# A minibinder on the helical face of a ComF family protein

The binder covered a mostly helical surface of a ComF family protein, where a stretch of aliphatic and aromatic side chains ran between charged residues. All structures and binding effects described here came from computational prediction, and none was measured in a laboratory.

Target sequence: MPYCSKCGGPIEGKCPRCREKLAFDRARGAFLYEGIVREIISLFKYQGQRKLSDLLAPYLLKPLSELGKPDFIVPLPLHPAKRRKRGFSQTEFLARSLSKLSGLPVRAPLIRVKNTKPQVKLPVEERKNNVRGAFALKEKERIKGKKVILIDDVMTTGHTLSEAARLLKRSGASPVYALVVAIGSMR

Starting binder: DKENDERLDRVIDLLKGFQNEFLKEIDKLAKKKGFSIETYFDLIKVLAIILLNIFGKFLIKHGDKITEESIKEFRKELDKAREVIEKILKNV

Predicted complex (target, then binder):
Amino acid sequence: MPYCSKCGGPIEGKCPRCREKLAFDRARGAFLYEGIVREIISLFKYQGQRKLSDLLAPYLLKPLSELGKPDFIVPLPLHPAKRRKRGFSQTEFLARSLSKLSGLPVRAPLIRVKNTKPQVKLPVEERKNNVRGAFALKEKERIKGKKVILIDDVMTTGHTLSEAARLLKRSGASPVYALVVAIGSMR
Amino acid sequence: DKENDERLDRVIDLLKGFQNEFLKEIDKLAKKKGFSIETYFDLIKVLAIILLNIFGKFLIKHGDKITEESIKEFRKELDKAREVIEKILKNV
């Protein structure tokens, strides 16, 4: 099955995800978000499952190599209220585990300022509006001119990652890529 | 349920230990035989498919109530996987 050169998802003809003019320059994922992969990723939501990032991080090395070496990796932030309630951020753990394996530095220049509904629970047509204005730049340190990779567990439509990438690009980052454990279907 | 979470944590520890063992073996083979980066990633992908299938099926069947018996069953599945993976690595 052919895969989209930009988003890394499976396609038949034109990529429906890329129709939306997503702001990141390229994305890659280790797995399709289906079947047993969906079950395994759902464990990130439970406390005490931090070890899952260590288990999954080696499988990010191949899609990482396809994106090329960034200046640093950026975990997609969780809203502070959710982070305090949950006690952890799965994207932070995933980024740290990948950093140990790859030697790449981790930076967290973004904060999430809207406590939005999970994208996977919304109809596809509502997902773009759900994340509009969701992020802000925490610091204006050395983003300009930097190559960055955003880290997340799942990409479905790509709108969450696109919103974060748009902000990083407006702040001078180029290119901005995305790396996820699983890429979801647009259906 | 704290007891089930602790048992799940033990299952994940077993899986991590198994995975780390074979990642080290793949690293050793890569240095010894000098195979390509593509072959290296192909072996990691095979390892991922085998282990995530075992773990995912375990979660579906036993995830709601993990018992000592189900952990023994999981260990047996890992033992079977070891034989398969060792055969694959021997033919590289």

Binder helix 1 lay along target K51, D54, L55, P58 and Y59. Helix 2 ran from target L61, K62 and S65, across F31 and Y59, to I36, E39, I40 and L43. Each mutant was built on the current lead, the best design up to that point, and compared with it. Substitutions always refer to the binder.

## Along helix 2

Against the starting design, G56Y was computed to be strongly negative for binding. The glycine had only grazed target I36 and I40. Tyrosine packed against I36 and E39, but binder D9 lost its salt bridge to target K51, and contacts with target S65 and F31 also went. Such scattered losses suggested that the ring shifted the whole binder.

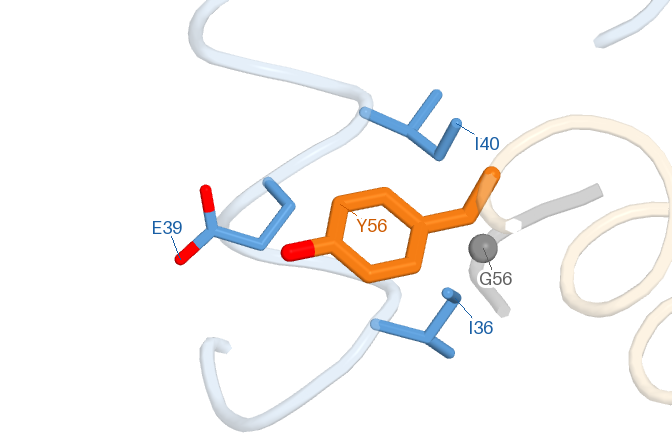
G56Y near target I36, E39 and I40, with the old side chain in gray, the new one in orange and target residues in blue. Only one of the repeated predictions is pictured each time, with dashes for its possible hydrogen bonds; the discussion ignores those that don't recur across predictions.

With I12V, A48K and K57Y in place, the binder was predicted to bind far worse. No reliable pose emerged, so the new contacts were unknown. Binder A48 had sat against target F31 and Y59, and a lysine forced between those rings was a plausible culprit, though it was never tested alone.

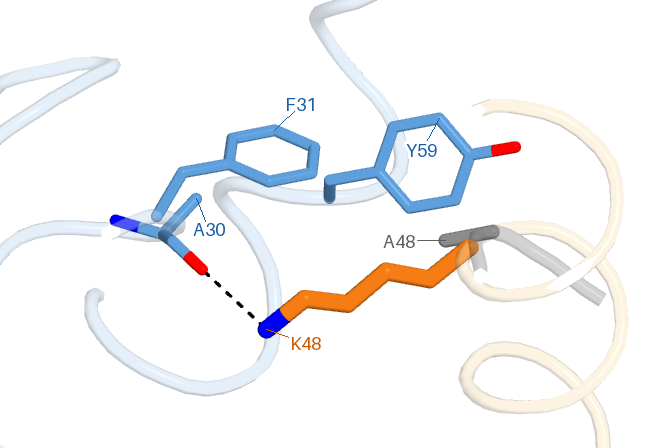
A48K with target A30, F31 and Y59.

## Around target K62 and D54

For this binder, K45D helped predicted binding, and the mutant became the current lead. The lysine had made no lasting contact with the target, whereas aspartate formed a salt bridge with target K62. Replacing a like charge with a complementary one probably explained the gain.

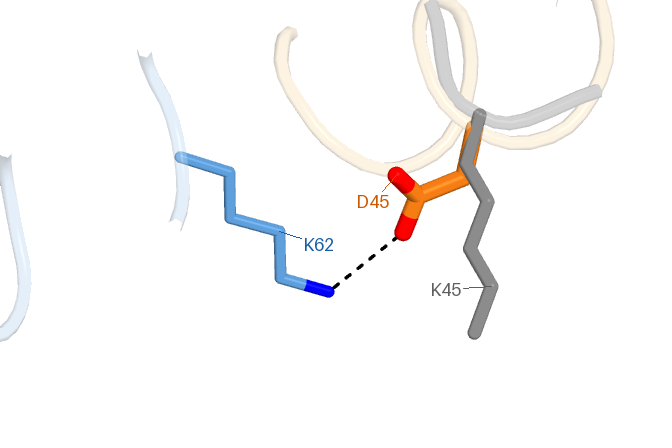
K45D beside target K62.

Should K16L be adopted, the modelling indicated, the target would be held more tightly, and it joined K45D in the current lead. Leucine gave up the salt bridge to target D54 but kept the packing against K51, D54 and L55. The useful part of the lysine may therefore have been its hydrocarbon stem, which leucine could replace without partly burying a charge.

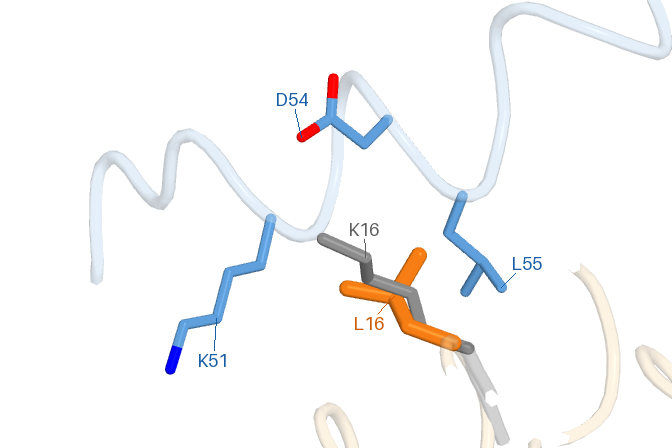
K16L against target K51, D54 and L55.

## The hydrophobic middle and its borders

For D45V, A48V and F55M together, the predicted verdict was strongly unfavorable. V45 lost the salt bridge to target K62, while V48 still met target F31 and Y59. Binder F55 had covered target I40, L43 and L55, but methionine only brushed L43. Losing both a charge pair and a broad aromatic contact could have accounted for the drop, in unknown shares.

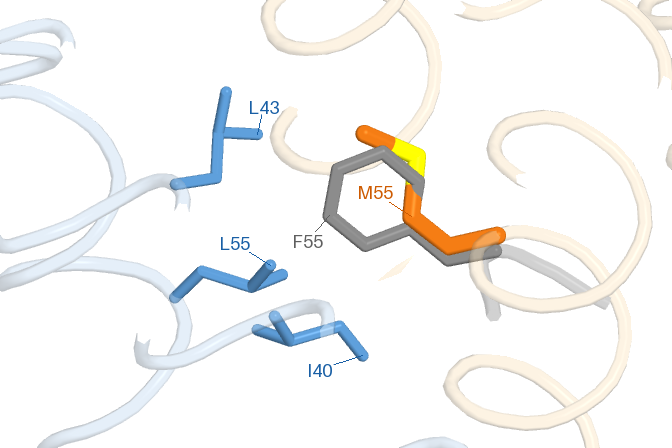
F55M with target I40, L43 and L55.

The mutant carrying D5E, F41M and L52H was modelled as binding much worse. E5 made no stable contact, and M41 kept target L61 and K62 but lost S65. H52 touched target F31, I36 and I40, while binder A48 came away from F31. New polar contacts elsewhere did not compensate, perhaps because burying a polar imidazole in this greasy patch was costly.

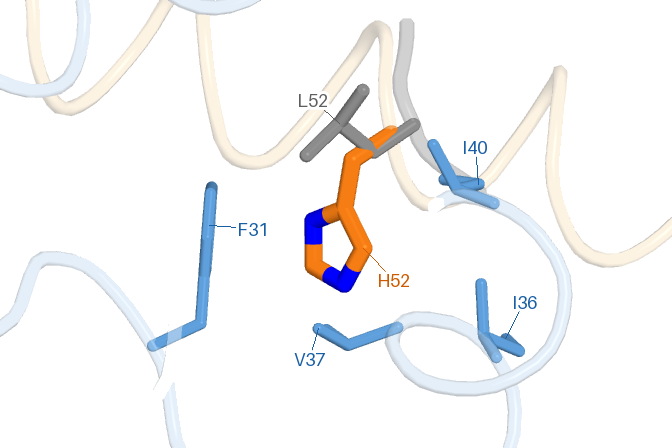
L52H among target F31, I36, V37 and I40.

Compared with the current lead, I44Q was computed to be about flat for binding and was not kept. Isoleucine had rested on target Y59, while glutamine only skimmed P58, Y59 and L61. Close packing from this position appeared to be dispensable.

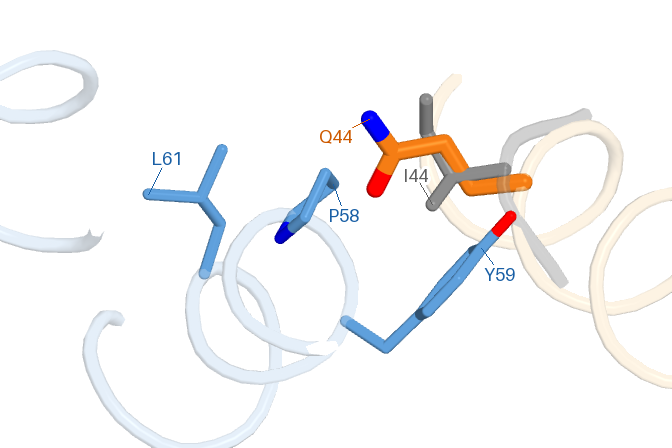
I44Q near target P58, Y59 and L61.

With D13I in place, the binder was expected to bind about the same, so D13 stayed. Isoleucine still leaned on target K51 but could not form the salt bridge, and binder D9 stopped packing there. This charge pair seemed to be worth little, as is common for those exposed to water.

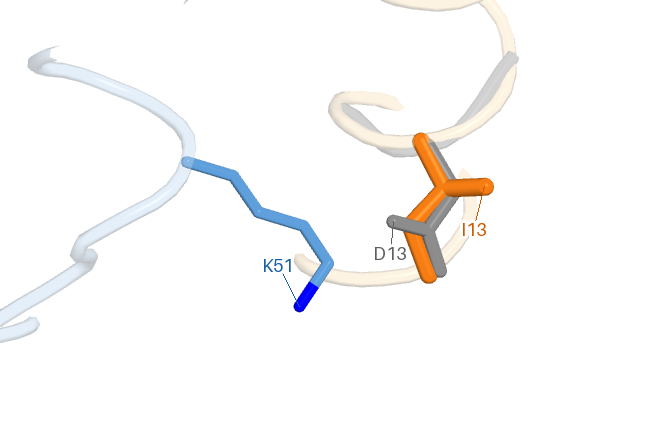
D13I beside target K51.

Combining I12Y, A48F and L52W severely hindered predicted binding. Y12 reached target G48 as well as K51, and F48 stayed on target F31 and Y59. W52 kept target I40 but left F31 for L55 and L56, and binder N53, F55 and L59 each lost a contact. Two larger rings a helical turn apart may have levered helix 2 out of place.

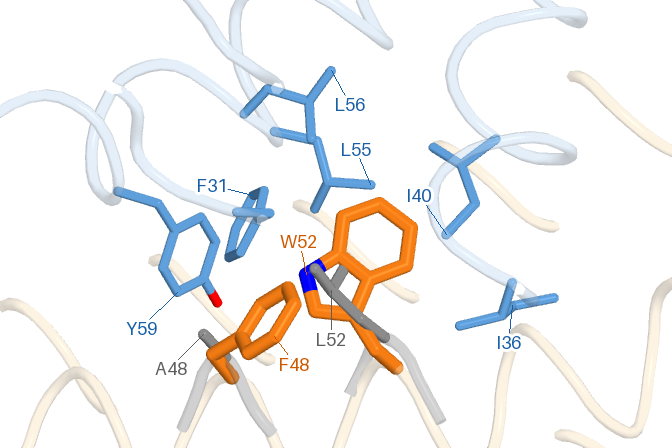
L52W and A48F with target F31, I36, I40, L55, L56 and Y59.

Had L16H, F41L and A48S been adopted, the predicted hold on the target would have been far weaker. Each new residue covered less of the target: H16 lost K51 and L55, L41 lost S65, and S48 lost F31. A few contacts appeared elsewhere, but thinner packing on both helices probably outweighed them.

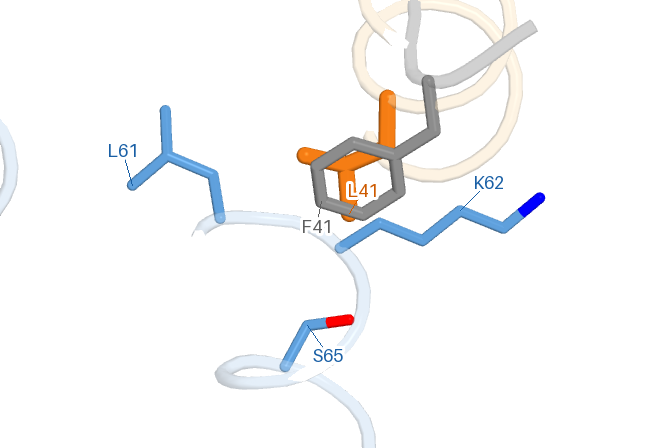
F41L against target L61, K62 and S65.

## From target K51 to Y59

The computed verdict on I12Y, I44L and I85M was favorable, and all three entered the current lead. Y12 added target L52 to the existing K51 contact, L44 lightly touched target P58, Y59 and L61, and M85 on helix 3 made no steady contact. Binder Q19 gained a hydrogen bond to the backbone of target D54, while D13 lost its packing on K51. The tyrosine's wider reach was an attractive explanation, but no mutant isolated it.

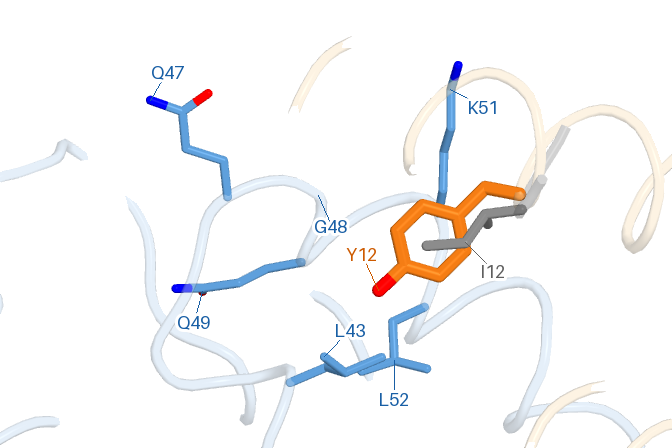
I12Y with target L43, Q47, G48, Q49, K51 and L52.

The L44D mutant bound far worse in the model. Aspartate lost the leucine's light contacts, and binder Q19 lost its new backbone hydrogen bond. Since glutamine had been tolerated here, polarity alone seemed an unlikely cause. A negative charge next to nonpolar target surface, and beside binder D45, fitted better.

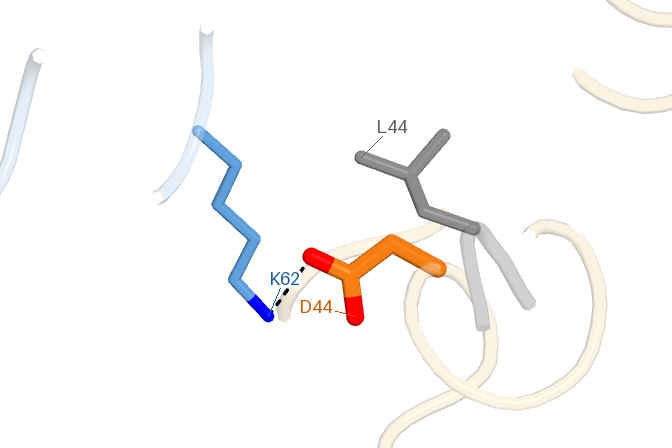
L44D near target K62, with the old binder laid onto the new pose.

Relative to the current lead, L44Y, L47R and L52Y were computed to be sharply negative for binding. Y44 packed against target P58 and L61, R47 only grazed P58 and Y59, and Y52 traded target F31 for I36 and V37 while keeping I40. Binder A48 also lost F31, and Q19 lost both its packing and its hydrogen bond with Y59. The added bulk apparently loosened the fit around both target rings.

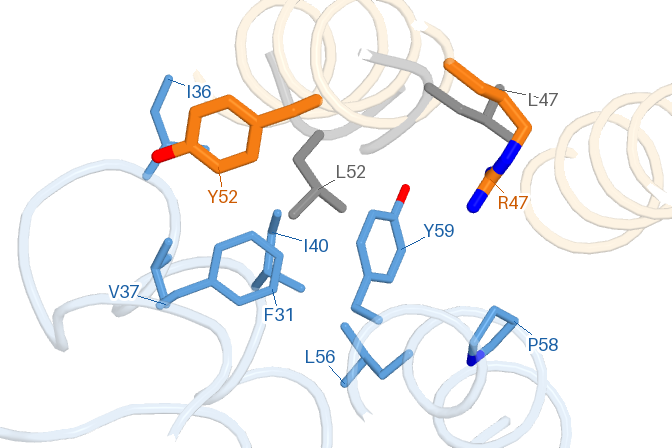
L52Y and L47R with target F31, I36, V37, I40, L56, P58 and Y59.

With L52M in place, predicted binding was essentially unchanged, and leucine was retained. Methionine preserved the contacts with target F31 and I40 and added L56. A flexible nonpolar chain seemed to fit this site, although the extra contact brought no clear benefit.

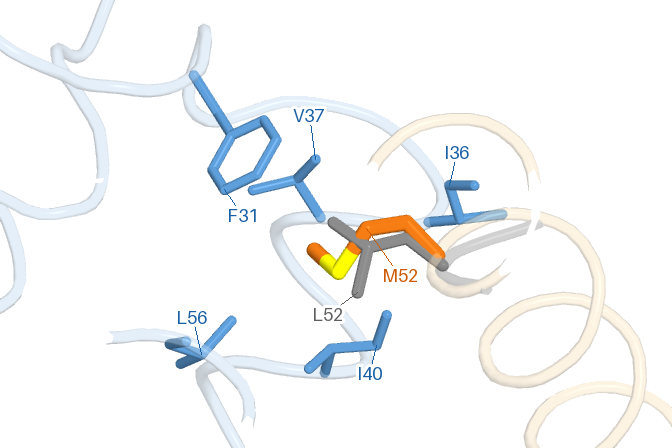
L52M among target F31, I36, V37, I40 and L56.

## Across both contact helices

Together, Y12W, L23W and F41Q greatly hindered modelled binding. The original residues had covered target K51 and L52, P58, and the patch around L61, respectively. The mutant could not be placed with confidence, so contacts could not distinguish crowding by the tryptophans from loss of the phenylalanine.

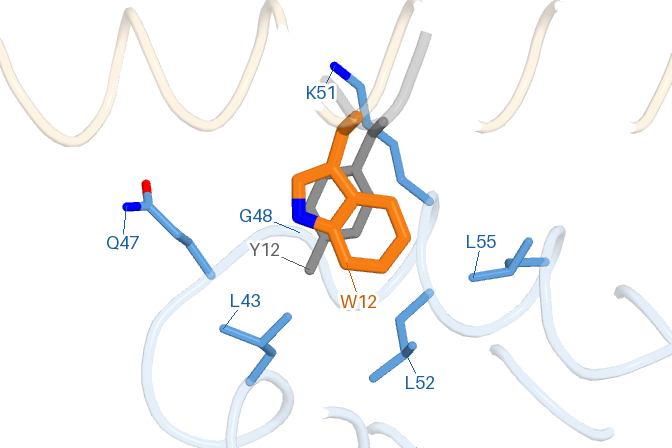
Y12W with target L43, Q47, G48, K51, L52 and L55.

Were F41M, A48E and L52D adopted, the target was expected to be held much more weakly. Again there was no trustworthy pose. Binder A48 and L52 had covered target F31, I40 and Y59, where two carboxylates would probably have shed water without finding a countercharge.

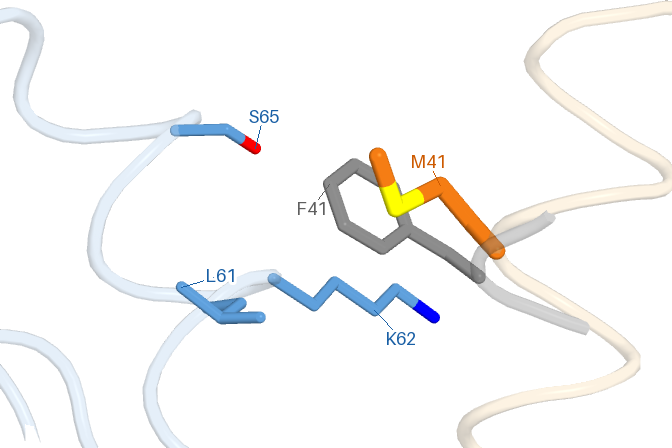
F41M near target L61, K62 and S65, with the mutant laid onto the earlier design's pose.

For I60H, the predicted verdict was neutral, and isoleucine stayed. In the current lead it had only brushed target I36 and E39, and histidine just brushed E39. The position seemed too peripheral for this swap to matter.

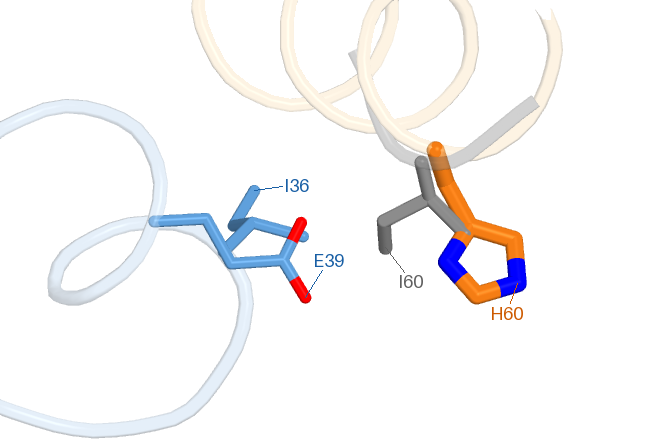
I60H beside target I36 and E39.

The mutant with L47H, L51N and F55H was predicted to bind worse. H47 and N51 each turned a glancing contact into a hydrogen bond with target Y59, but H55 kept only target I40, losing L43 and L55. Binder Q19 gained P58 but lost its packing on Y59 and its bond to the D54 backbone, and binder L59 lost I40. The new hydrogen bonds apparently did not repay those losses.

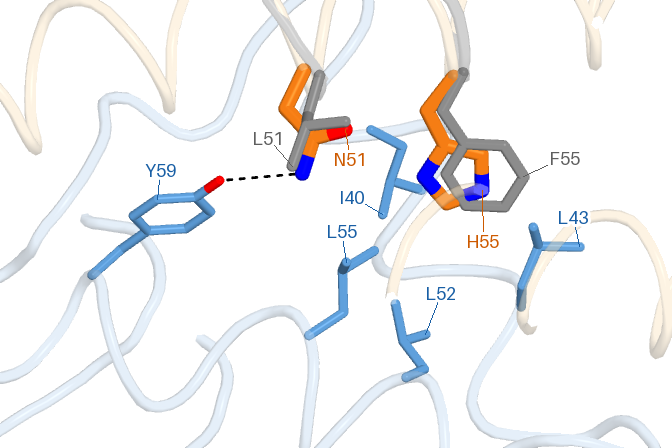
F55H and L51N with target I40, L43, L52, L55 and Y59.

## The whole interface

The best design carried I12Y, K16L, I44L, K45D and I85M. It was predicted to bind far better than the start, with a confidently modelled interface.

Final binder: DKENDERLDRVYDLLLGFQNEFLKEIDKLAKKKGFSIETYFDLLDVLAIILLNIFGKFLIKHGDKITEESIKEFRKELDKAREVMEKILKNV

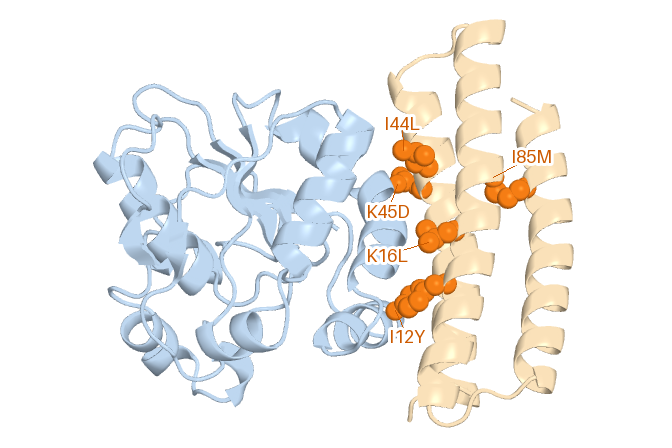
The final complex, with the target in pale blue, the binder in pale orange and side chains that differ from the start as orange spheres.

The predictions favored a closely fitted nonpolar center on helix 2: small A48 against target F31 and Y59, leucine or methionine at 52 against F31 and I40, and binder F55 and L59 over target I40 and L43. Binder F41 covered target L61, K62 and S65 at the other end. The preferences at 41, 48 and 55 were tentative, since those positions changed only in combinations.

On helix 1, the favored design placed Y12, L15 and L16 along target K51 to L55, with Q19 hydrogen bonding to Y59 and the D54 backbone. The clearest single gains were leucine at 16 and aspartate at 45, opposite target K62. Binder positions 13 and 60 tolerated the swaps tried, and 44 accepted isoleucine, leucine or glutamine.

The predictions argued against tyrosine at 56 and aspartate at 44. Less directly, they disfavored charged, polar or bulky aromatic residues at 48 and 52, and giving up hydrophobic coverage for extra hydrogen bonds.